User: How does a binder hold on to a surface made largely of loops, where acidic side chains and lysines lie among hydrophobic patches? The target is a protein-disulfide reductase from Rotaria sordida, and the binder is a nanobody.

Target sequence: MVMKWSDLLGESLIEVNARRDSNIYRYAPISELDNKVVAIYFAAHWCVPSQNLTPELSTCYTEVQSELQDRFEIVFVSLDEDEKSFNEYFQTMPWKAIPFSDRDRQKNLYEKFKLEGIPTLVVLSADGVLLNPDGCDDIDNKGSDAIRSWSK

Starting nanobody: QVQLVESGGGLVQAGGSLRLSCAASGFALSSSRSWWYRQAPGKEREWVAAINSSGDTTWYADSVKGRFTISRDNAKNTVYLQMNSLKPEDTAVYYCNVKEYYNIYYYSKYWGQGTQVTVSA

Modelled complex:
């Protein structure tokens, strides 16, 4: 059975608004994940390994955007304990996120994927099939080619 | 000194079986999540299987589900990959990868040197 992204991630996501005339975030309907491989990125601002990985992941993501924007997306799921920390951290990220207010979804996702720590990058196919329970080492080993490999 | 040492590779005919071992020294696998990766000639390294720190949850890439089994023996501090119904497409160097978590924020990660598996038609 093909899993609906909305059942897993909710009806809308947020991303940092490139224009800063009004709102800091743009709301993105969940349908923007249609037909994409999705990497769910569990991380937190207070976590040093997360802070170390995020710039590397951002570089890899940006490098493949012209090639893969219609086939790949990252969704940040924050383990930060307050919205100020979430906002400070997420504003450094070029991808989408679960809204911070949805704390139940963050907890449910952590349990669903049996996470034992962060950062963790759960990689799912466009049909919701698990491609890698933690793609962080793929990024460490292959950089941008990890994303290309997942998105084939 | 921390080490991961893979063994058990070799040449086998299609349809055969091999059991790979990844023996750890210098830390306990019981506190760690373990992965097997493989890399075929001219291909990207790809994930094959994983086992969580308690050993009660395992994950497999679709290409190996039903044929490969990951397991761990804490007394021997060793992770295994039982490979059955081998195909020529399984030919690769197989690598063990381990993350030892101190808490949810900090971990050390280790890679083995790899062991060659060759499956002939």
């Amino acid at each position: 059975m093909v899993m609906k992204w909305s059942d897993l991630l909710g009806e809308s996501l947020i991303e940092v608004n490139a224009r800063r005339d009004s709102n800091i975030y743009r709301y993105a309907p969940i349908s923007e994940l249609d037909n994409k491989v999705v990497a769910i990125y569990f991380a937190a601002h207070w976590c040093v390994p997360s802070q170390n990985l995020t710039p590397e992941l951002s570089t890899c993501y940006t490098e493949v955007q012209s090639e893969l924007q219609d086939r790949f997306e990252i969704v940040f799921v924050s383990l930060d304990e307050d919205e100020k920390s979430f906002n400070e951290y997420f504003q450094t990220m070029p991808w989408k996120a679960i809204p911070f207010s949805d704390r139940d979804r963050q907890k449910n996702l952590y349990e669903k994927f049996k996470l034992e720590g962060i950062p963790t990058l759960v990689v799912l196919s466009a049909d919701g099939v698990l491609l890698n329970p933690d793609g962080c080492d793929d990024i460490d080993n292959k950089g941008s080619d990890a994303i290309r490999s997942w998105s084939k | 000194q921390v080490q991961l040492v893979e063994s058990g590779g070799g040449l086998v005919q299609a349809g055969g079986s091999l059991r790979l071992s990844c023996a750890a020294s210098g830390f306990a696998l019981s506190s760690s999540r373990s992965w097997w990766y493989r890399q075929a000639p001219g291909k990207e390294r790809e994930w094959v299987a994983a086992i969580n720190s308690s050993g009660d949850t395992t994950w497999y890439a679709d290409s190996v589900k039903g044929r490969f089994t990951i397991s761990r023996d804490n007394a021997k501090n060793t992770v295994y990959l039982q490979m059955n119904s081998l195909k020529p497409e399984d030919t690769a160097v197989y690598y063990c990868n381990v993350k030892e978590y101190y808490n949810i924020y900090y971990y050390s990660k280790y890679w083995g040197q790899g062991t060659q598996v060759t499956v002939s038609a």

Reply: It has to cover nonpolar surface while finding partners for the charged groups it takes out of water. All structures and binding outcomes here are computed, not measured. Numbering is sequential along each chain and follows no antibody scheme. Each step mutates the parent, the best nanobody so far.

User: Could Asn52→Ser/Ser53→Val/Thr57→Leu, in CDR2, cost the binder some of its grip?

Reply: Yes, the predicted grip loosens, so the parent stays. Its Ser53 hydrogen-bonds to target Glu116 through both backbone and side chain, while its Asn52 and Thr57 only graze the target. Valine lacks serine's hydroxyl, which may matter, but the variant has no reliable pose and no single mutation can be blamed.

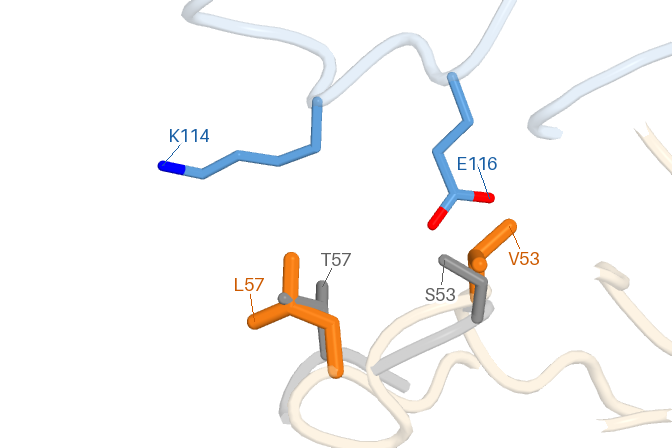
Ser53→Val and Thr57→Leu near target Lys114 and Glu116, with old side chains gray, new ones orange and target residues blue. Each close-up shows one of several predicted models, with close polar atoms joined by dashes; the description keeps to bonds found in a majority of the models.

User: What does Tyr107→Gln, in CDR3, do to affinity?

Reply: It leaves predicted affinity about the same and is not kept. The tyrosine only brushes target Ile118 and Pro119, and glutamine finds no lasting partner, so the ring seems to contribute little.

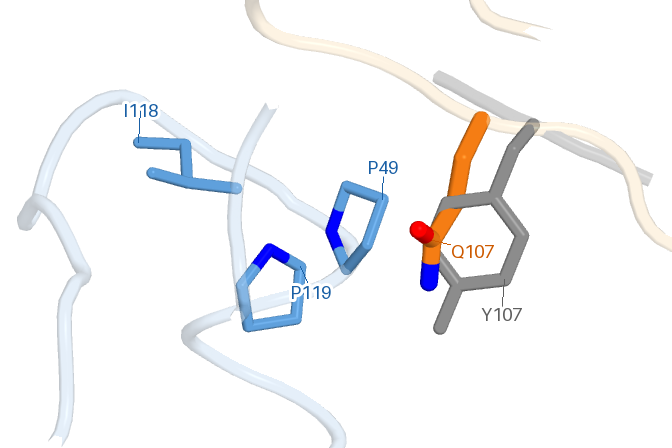
Tyr107→Gln near target Pro49, Ile118 and Pro119.

User: If Asn52→Ile were made, would binding suffer?

Reply: No, predicted binding would improve greatly, and this becomes the parent. Asparagine hardly reaches target Glu116, whereas isoleucine rests against target Lys114, plausibly suiting the hydrocarbon stretch of the lysine. Binder Trp59 also gains packing with target Phe113, and binder Ile104 with target Trp46, although binder Tyr106 and Trp111 let go of target Pro49 and Asp137.

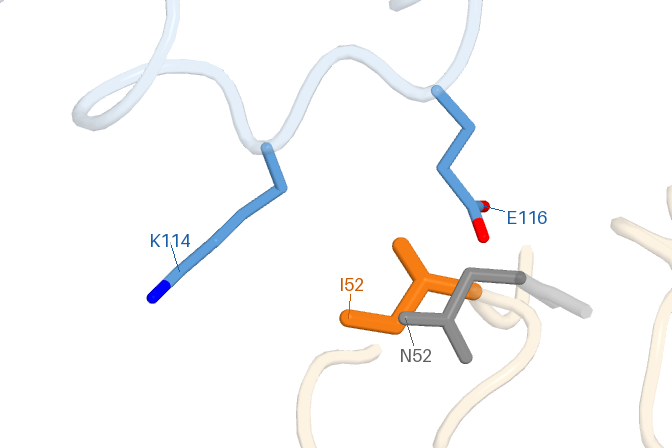
Asn52→Ile near target Lys114 and Glu116.

User: Does Tyr102→Pro, in CDR3, tend to improve or spoil binding?

Reply: It tends to spoil it in the predictions and is dropped. Neither residue has a stable target contact, but the backbone hydrogen bond between binder Ile104 and target Ile118 disappears. Proline restricts the backbone and may bend the loop away from that pairing.

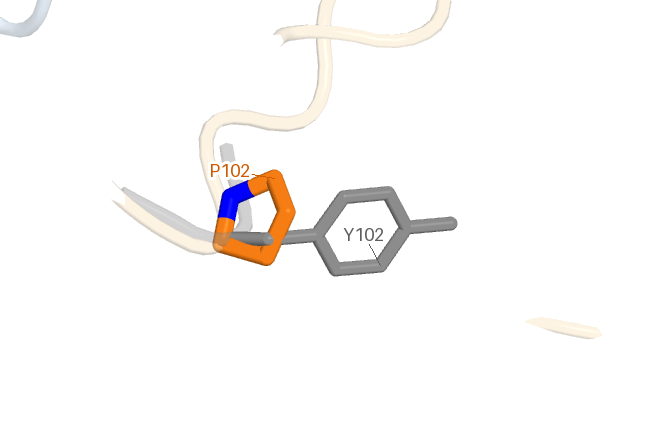
Tyr102→Pro, with no target residue close enough to draw.

User: Could Thr57→Ile/Lys99→Asn/Tyr101→His weaken the grip?

Reply: Yes, the modelled grip loosens sharply, and the parent stands. In the parent, Thr57 lies against target Lys114, while in CDR3 Lys99 forms a salt bridge with target Asp134 and Tyr101 covers target Glu116 and Gly117. Neutral asparagine cannot keep that charge pair. This is one possible cause, but the variant cannot be placed with confidence.

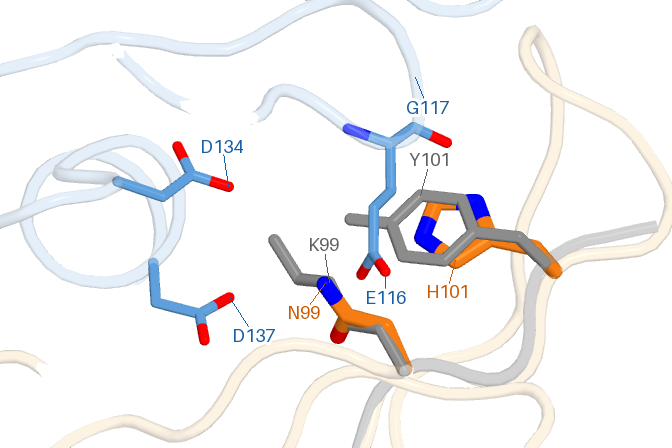
Tyr101→His and Lys99→Asn near target Glu116, Gly117, Asp134 and Asp137.

User: What happens to affinity with Arg33→Asn/Ser53→Lys/Trp59→Gln?

Reply: Computed affinity falls steeply, so these are discarded. The parent's Arg33, in CDR1, forms a salt bridge with target Glu116 and a hydrogen bond to the backbone of target Lys114. Its Trp59, in CDR2, spreads over target Phe113, Lys114, Leu130 and Pro133. No dependable pose emerges, perhaps because a charge pair, a broad ring and the serine hydroxyl all go at once.

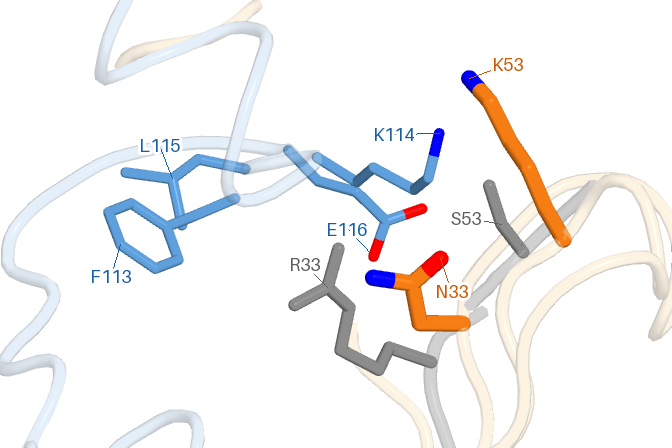
Arg33→Asn and Ser53→Lys near target Phe113, Lys114, Leu115 and Glu116.

User: If Leu29→Ile were made in CDR1, would binding suffer?

Reply: No, it is predicted to hold steady, and the parent keeps leucine. Neither side chain engages the target consistently. Binder Trp35 gains packing with target Asp134 while binder Ile52 loses it with target Lys114, suggesting that the lysine contact is not the whole of that isoleucine's benefit.

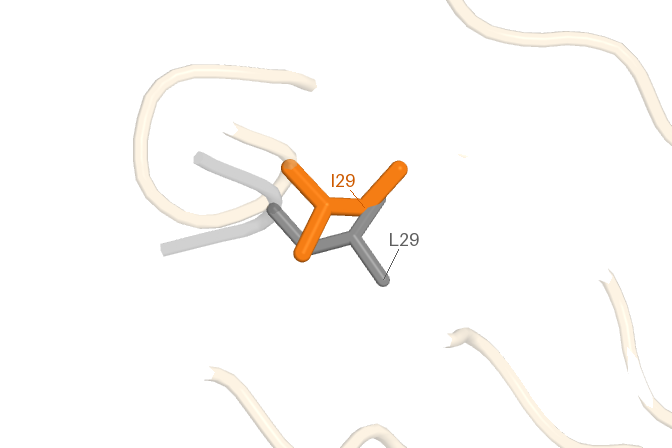
Leu29→Ile, with no target residue near enough to show.

User: Is Ser53→Tyr/Trp59→Val/Asn103→Glu likely to improve or spoil binding?

Reply: It is expected to spoil it badly and is not adopted. Valine is probably too small to replace tryptophan's packing, and tyrosine may be too bulky for serine's place. Binder Asn103, in CDR3, skims target Glu116, so glutamate there could add repulsion. Without a trustworthy pose, these remain inferences.

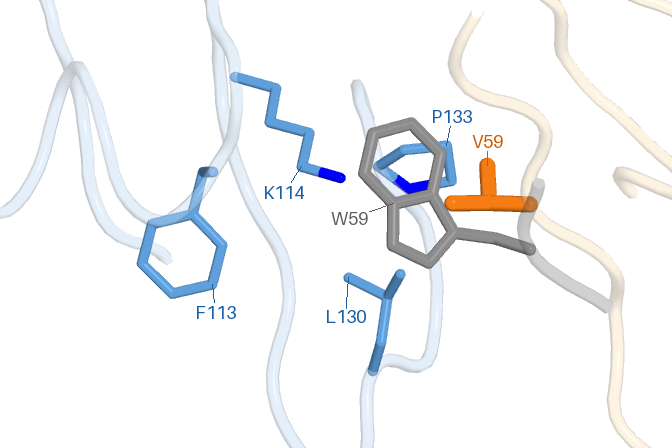
Trp59→Val near target Phe113, Lys114, Leu130 and Pro133.

User: Could Ser53→Glu alone cost the binder some grip?

Reply: Yes, the predicted grip becomes far looser, so serine stays. A small hydroxyl that bonds to target Glu116 gives way to a longer, negatively charged side chain, and no convincing pose remains. Repulsion is plausible, but valine, lysine and tyrosine also appear here in poorer variants, so losing serine's compact hydrogen bonding may be the shared problem.

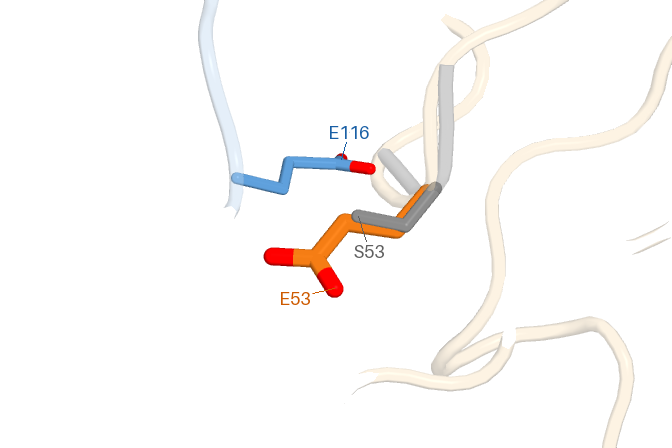
Ser53→Glu near target Glu116.

User: What does Ser53→Arg/Trp59→Glu/Tyr101→Lys do to affinity?

Reply: It reduces predicted affinity greatly, leaving the parent unchanged. Positive charges near target Glu116 might look attractive, but these mutations remove the serine that bonds to it and two aromatic rings that lie on the target. The pose is too uncertain to show whether any new charge finds a partner.

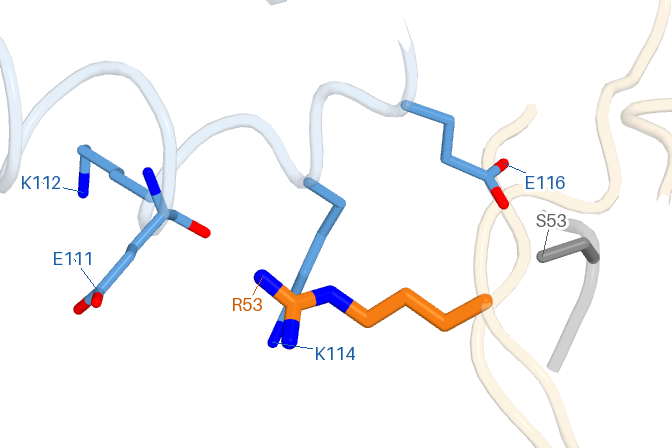
Ser53→Arg, with the variant laid onto the parent's pose, near target Glu111, Lys112, Lys114 and Glu116.

User: Would binding suffer if Thr57→Ser were made?

Reply: Yes, modelled binding would suffer, so threonine remains. In this parent it sits against target Lys114, which serine scarcely reaches, and binder Trp59 also loses its packing with target Pro133. Both residues carry a hydroxyl, so threonine's extra methyl group probably helps fill this part of the interface.

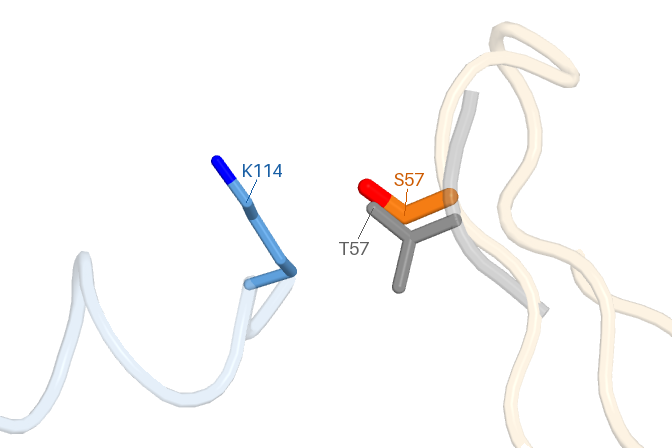
Thr57→Ser near target Lys114.

User: Does Ala28→Ser/Ser32→Ala/Tyr101→Phe tend to improve or spoil binding?

Reply: It improves predicted binding greatly, and all three mutations pass into the new parent. Binder positions 28 and 32, in CDR1, have no persistent target contact before or after. Phe101 keeps the tyrosine's packing with target Glu116 but not Gly117, which binder Tyr106 now covers. Binder Ile52 shifts from target Lys114 to Glu116. In the framework, Glu44 and Arg45 lose their salt bridge and hydrogen bond to target Lys142, and Arg45 settles against target Asn141. Removing the tyrosine hydroxyl may let the loops seat better, but the CDR1 mutations could also contribute.

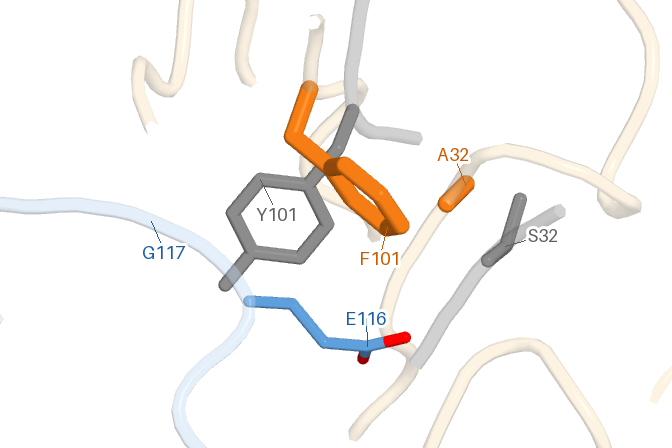
Tyr101→Phe and Ser32→Ala, with target Glu116 and Gly117.

User: Could Phe101→Tyr/Lys109→Thr/Tyr106→Lys, all in CDR3, cost some grip?

Reply: Yes, the computed grip loosens severely, and the parent is retained. Tyr101 regains target Gly117, but Lys106 has no steady partner where tyrosine covers target Gly117 and Ile118. Lys109's salt bridges to target Asp137 and Asp140 give way to a faint touch of threonine on Asp137, and binder Lys99 also loses its bridge to Asp137. Lost charge pairing and packing could both matter, so this does not isolate the effect of position 101.

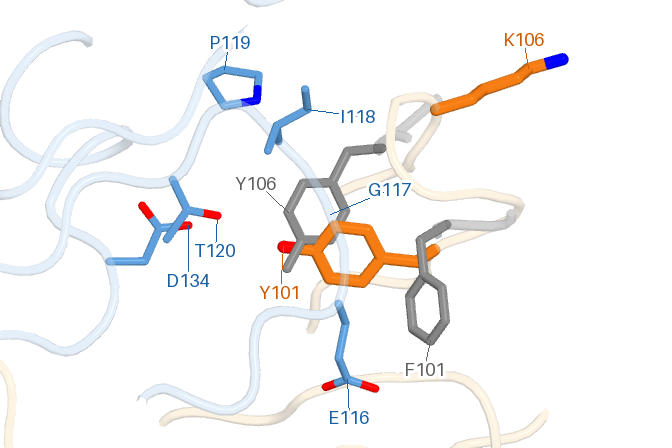
Tyr106→Lys and Phe101→Tyr near target Glu116, Gly117, Ile118, Pro119, Thr120 and Asp134.

User: How does Ser53→Arg/Thr57→Ile/Tyr105→Trp affect affinity?

Reply: It cuts expected affinity sharply and is set aside. The parent's Tyr105, in CDR3, leans on target Trp46, and its Thr57 now only grazes target Lys114. The variant has no credible pose. Losing Ser53's side-chain bond to target Glu116 is a reasonable suspect, which leaves the other two mutations unjudged.

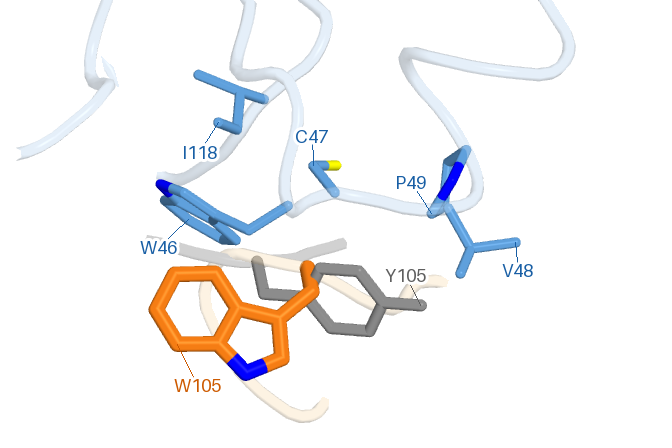
Tyr105→Trp near target Trp46, Cys47, Val48, Pro49 and Ile118.

User: If Ile52→Thr were made, would binding suffer?

Reply: No, predicted binding would hold about steady, and the parent keeps isoleucine. Threonine also lies against target Glu116, although binder Arg45 loses its packing with target Asn141. Both side chains branch at the beta carbon, unlike the original asparagine, so shape may count for more here than being wholly nonpolar.

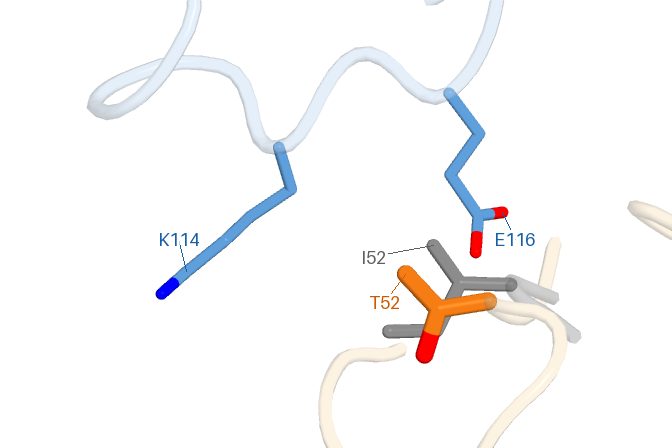
Ile52→Thr near target Lys114 and Glu116.

User: Which design is best overall?

Reply: The one carrying Ala28→Ser/Ser32→Ala/Asn52→Ile/Tyr101→Phe. It is predicted to bind far better than the start, with a confidently modelled interface.

Its sequence: QVQLVESGGGLVQAGGSLRLSCAASGFSLSSARSWWYRQAPGKEREWVAAIISSGDTTWYADSVKGRFTISRDNAKNTVYLQMNSLKPEDTAVYYCNVKEFYNIYYYSKYWGQGTQVTVSA

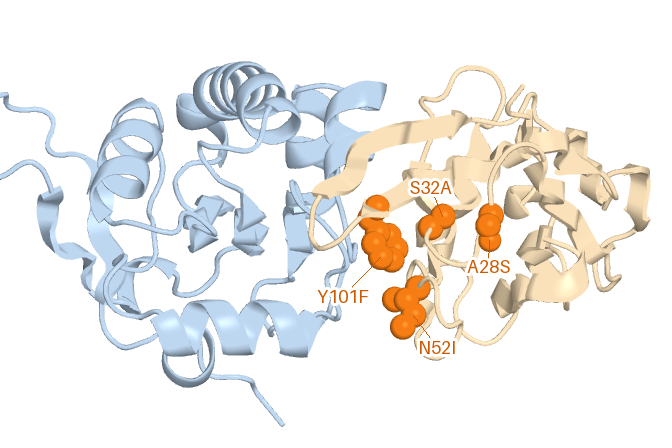
The whole final complex, with the target pale blue, the binder pale orange and side chains that differ from the start as orange spheres.

User: What does this target want from a binder?

Reply: The predictions favor surrounding target Glu116 with a positive charge from Arg33, a small hydroxyl from Ser53, a beta-branched side chain at 52 and a ring at 101, which is phenylalanine in the best combination. Binder Lys99 and Lys109 answer the acidic patch of target Asp134, Asp137 and Asp140.

For packing, they favor aromatic and nonpolar side chains: binder Trp59 and Trp47 around target Pro133, binder Ile104 and Tyr105 on target Trp46, and binder Tyr106 on target Gly117 and Ile118. Single mutations support the choices at binder positions 52 and 53, and threonine over serine at 57. The others rest on modelled contacts or combined mutations.

The predictions argue against glutamate at binder position 53, and probably other larger residues there. They also disfavor combinations that strip away the interface rings or paired charges, and proline at 102, which appears to disturb the backbone pairing of CDR3 with target Ile118.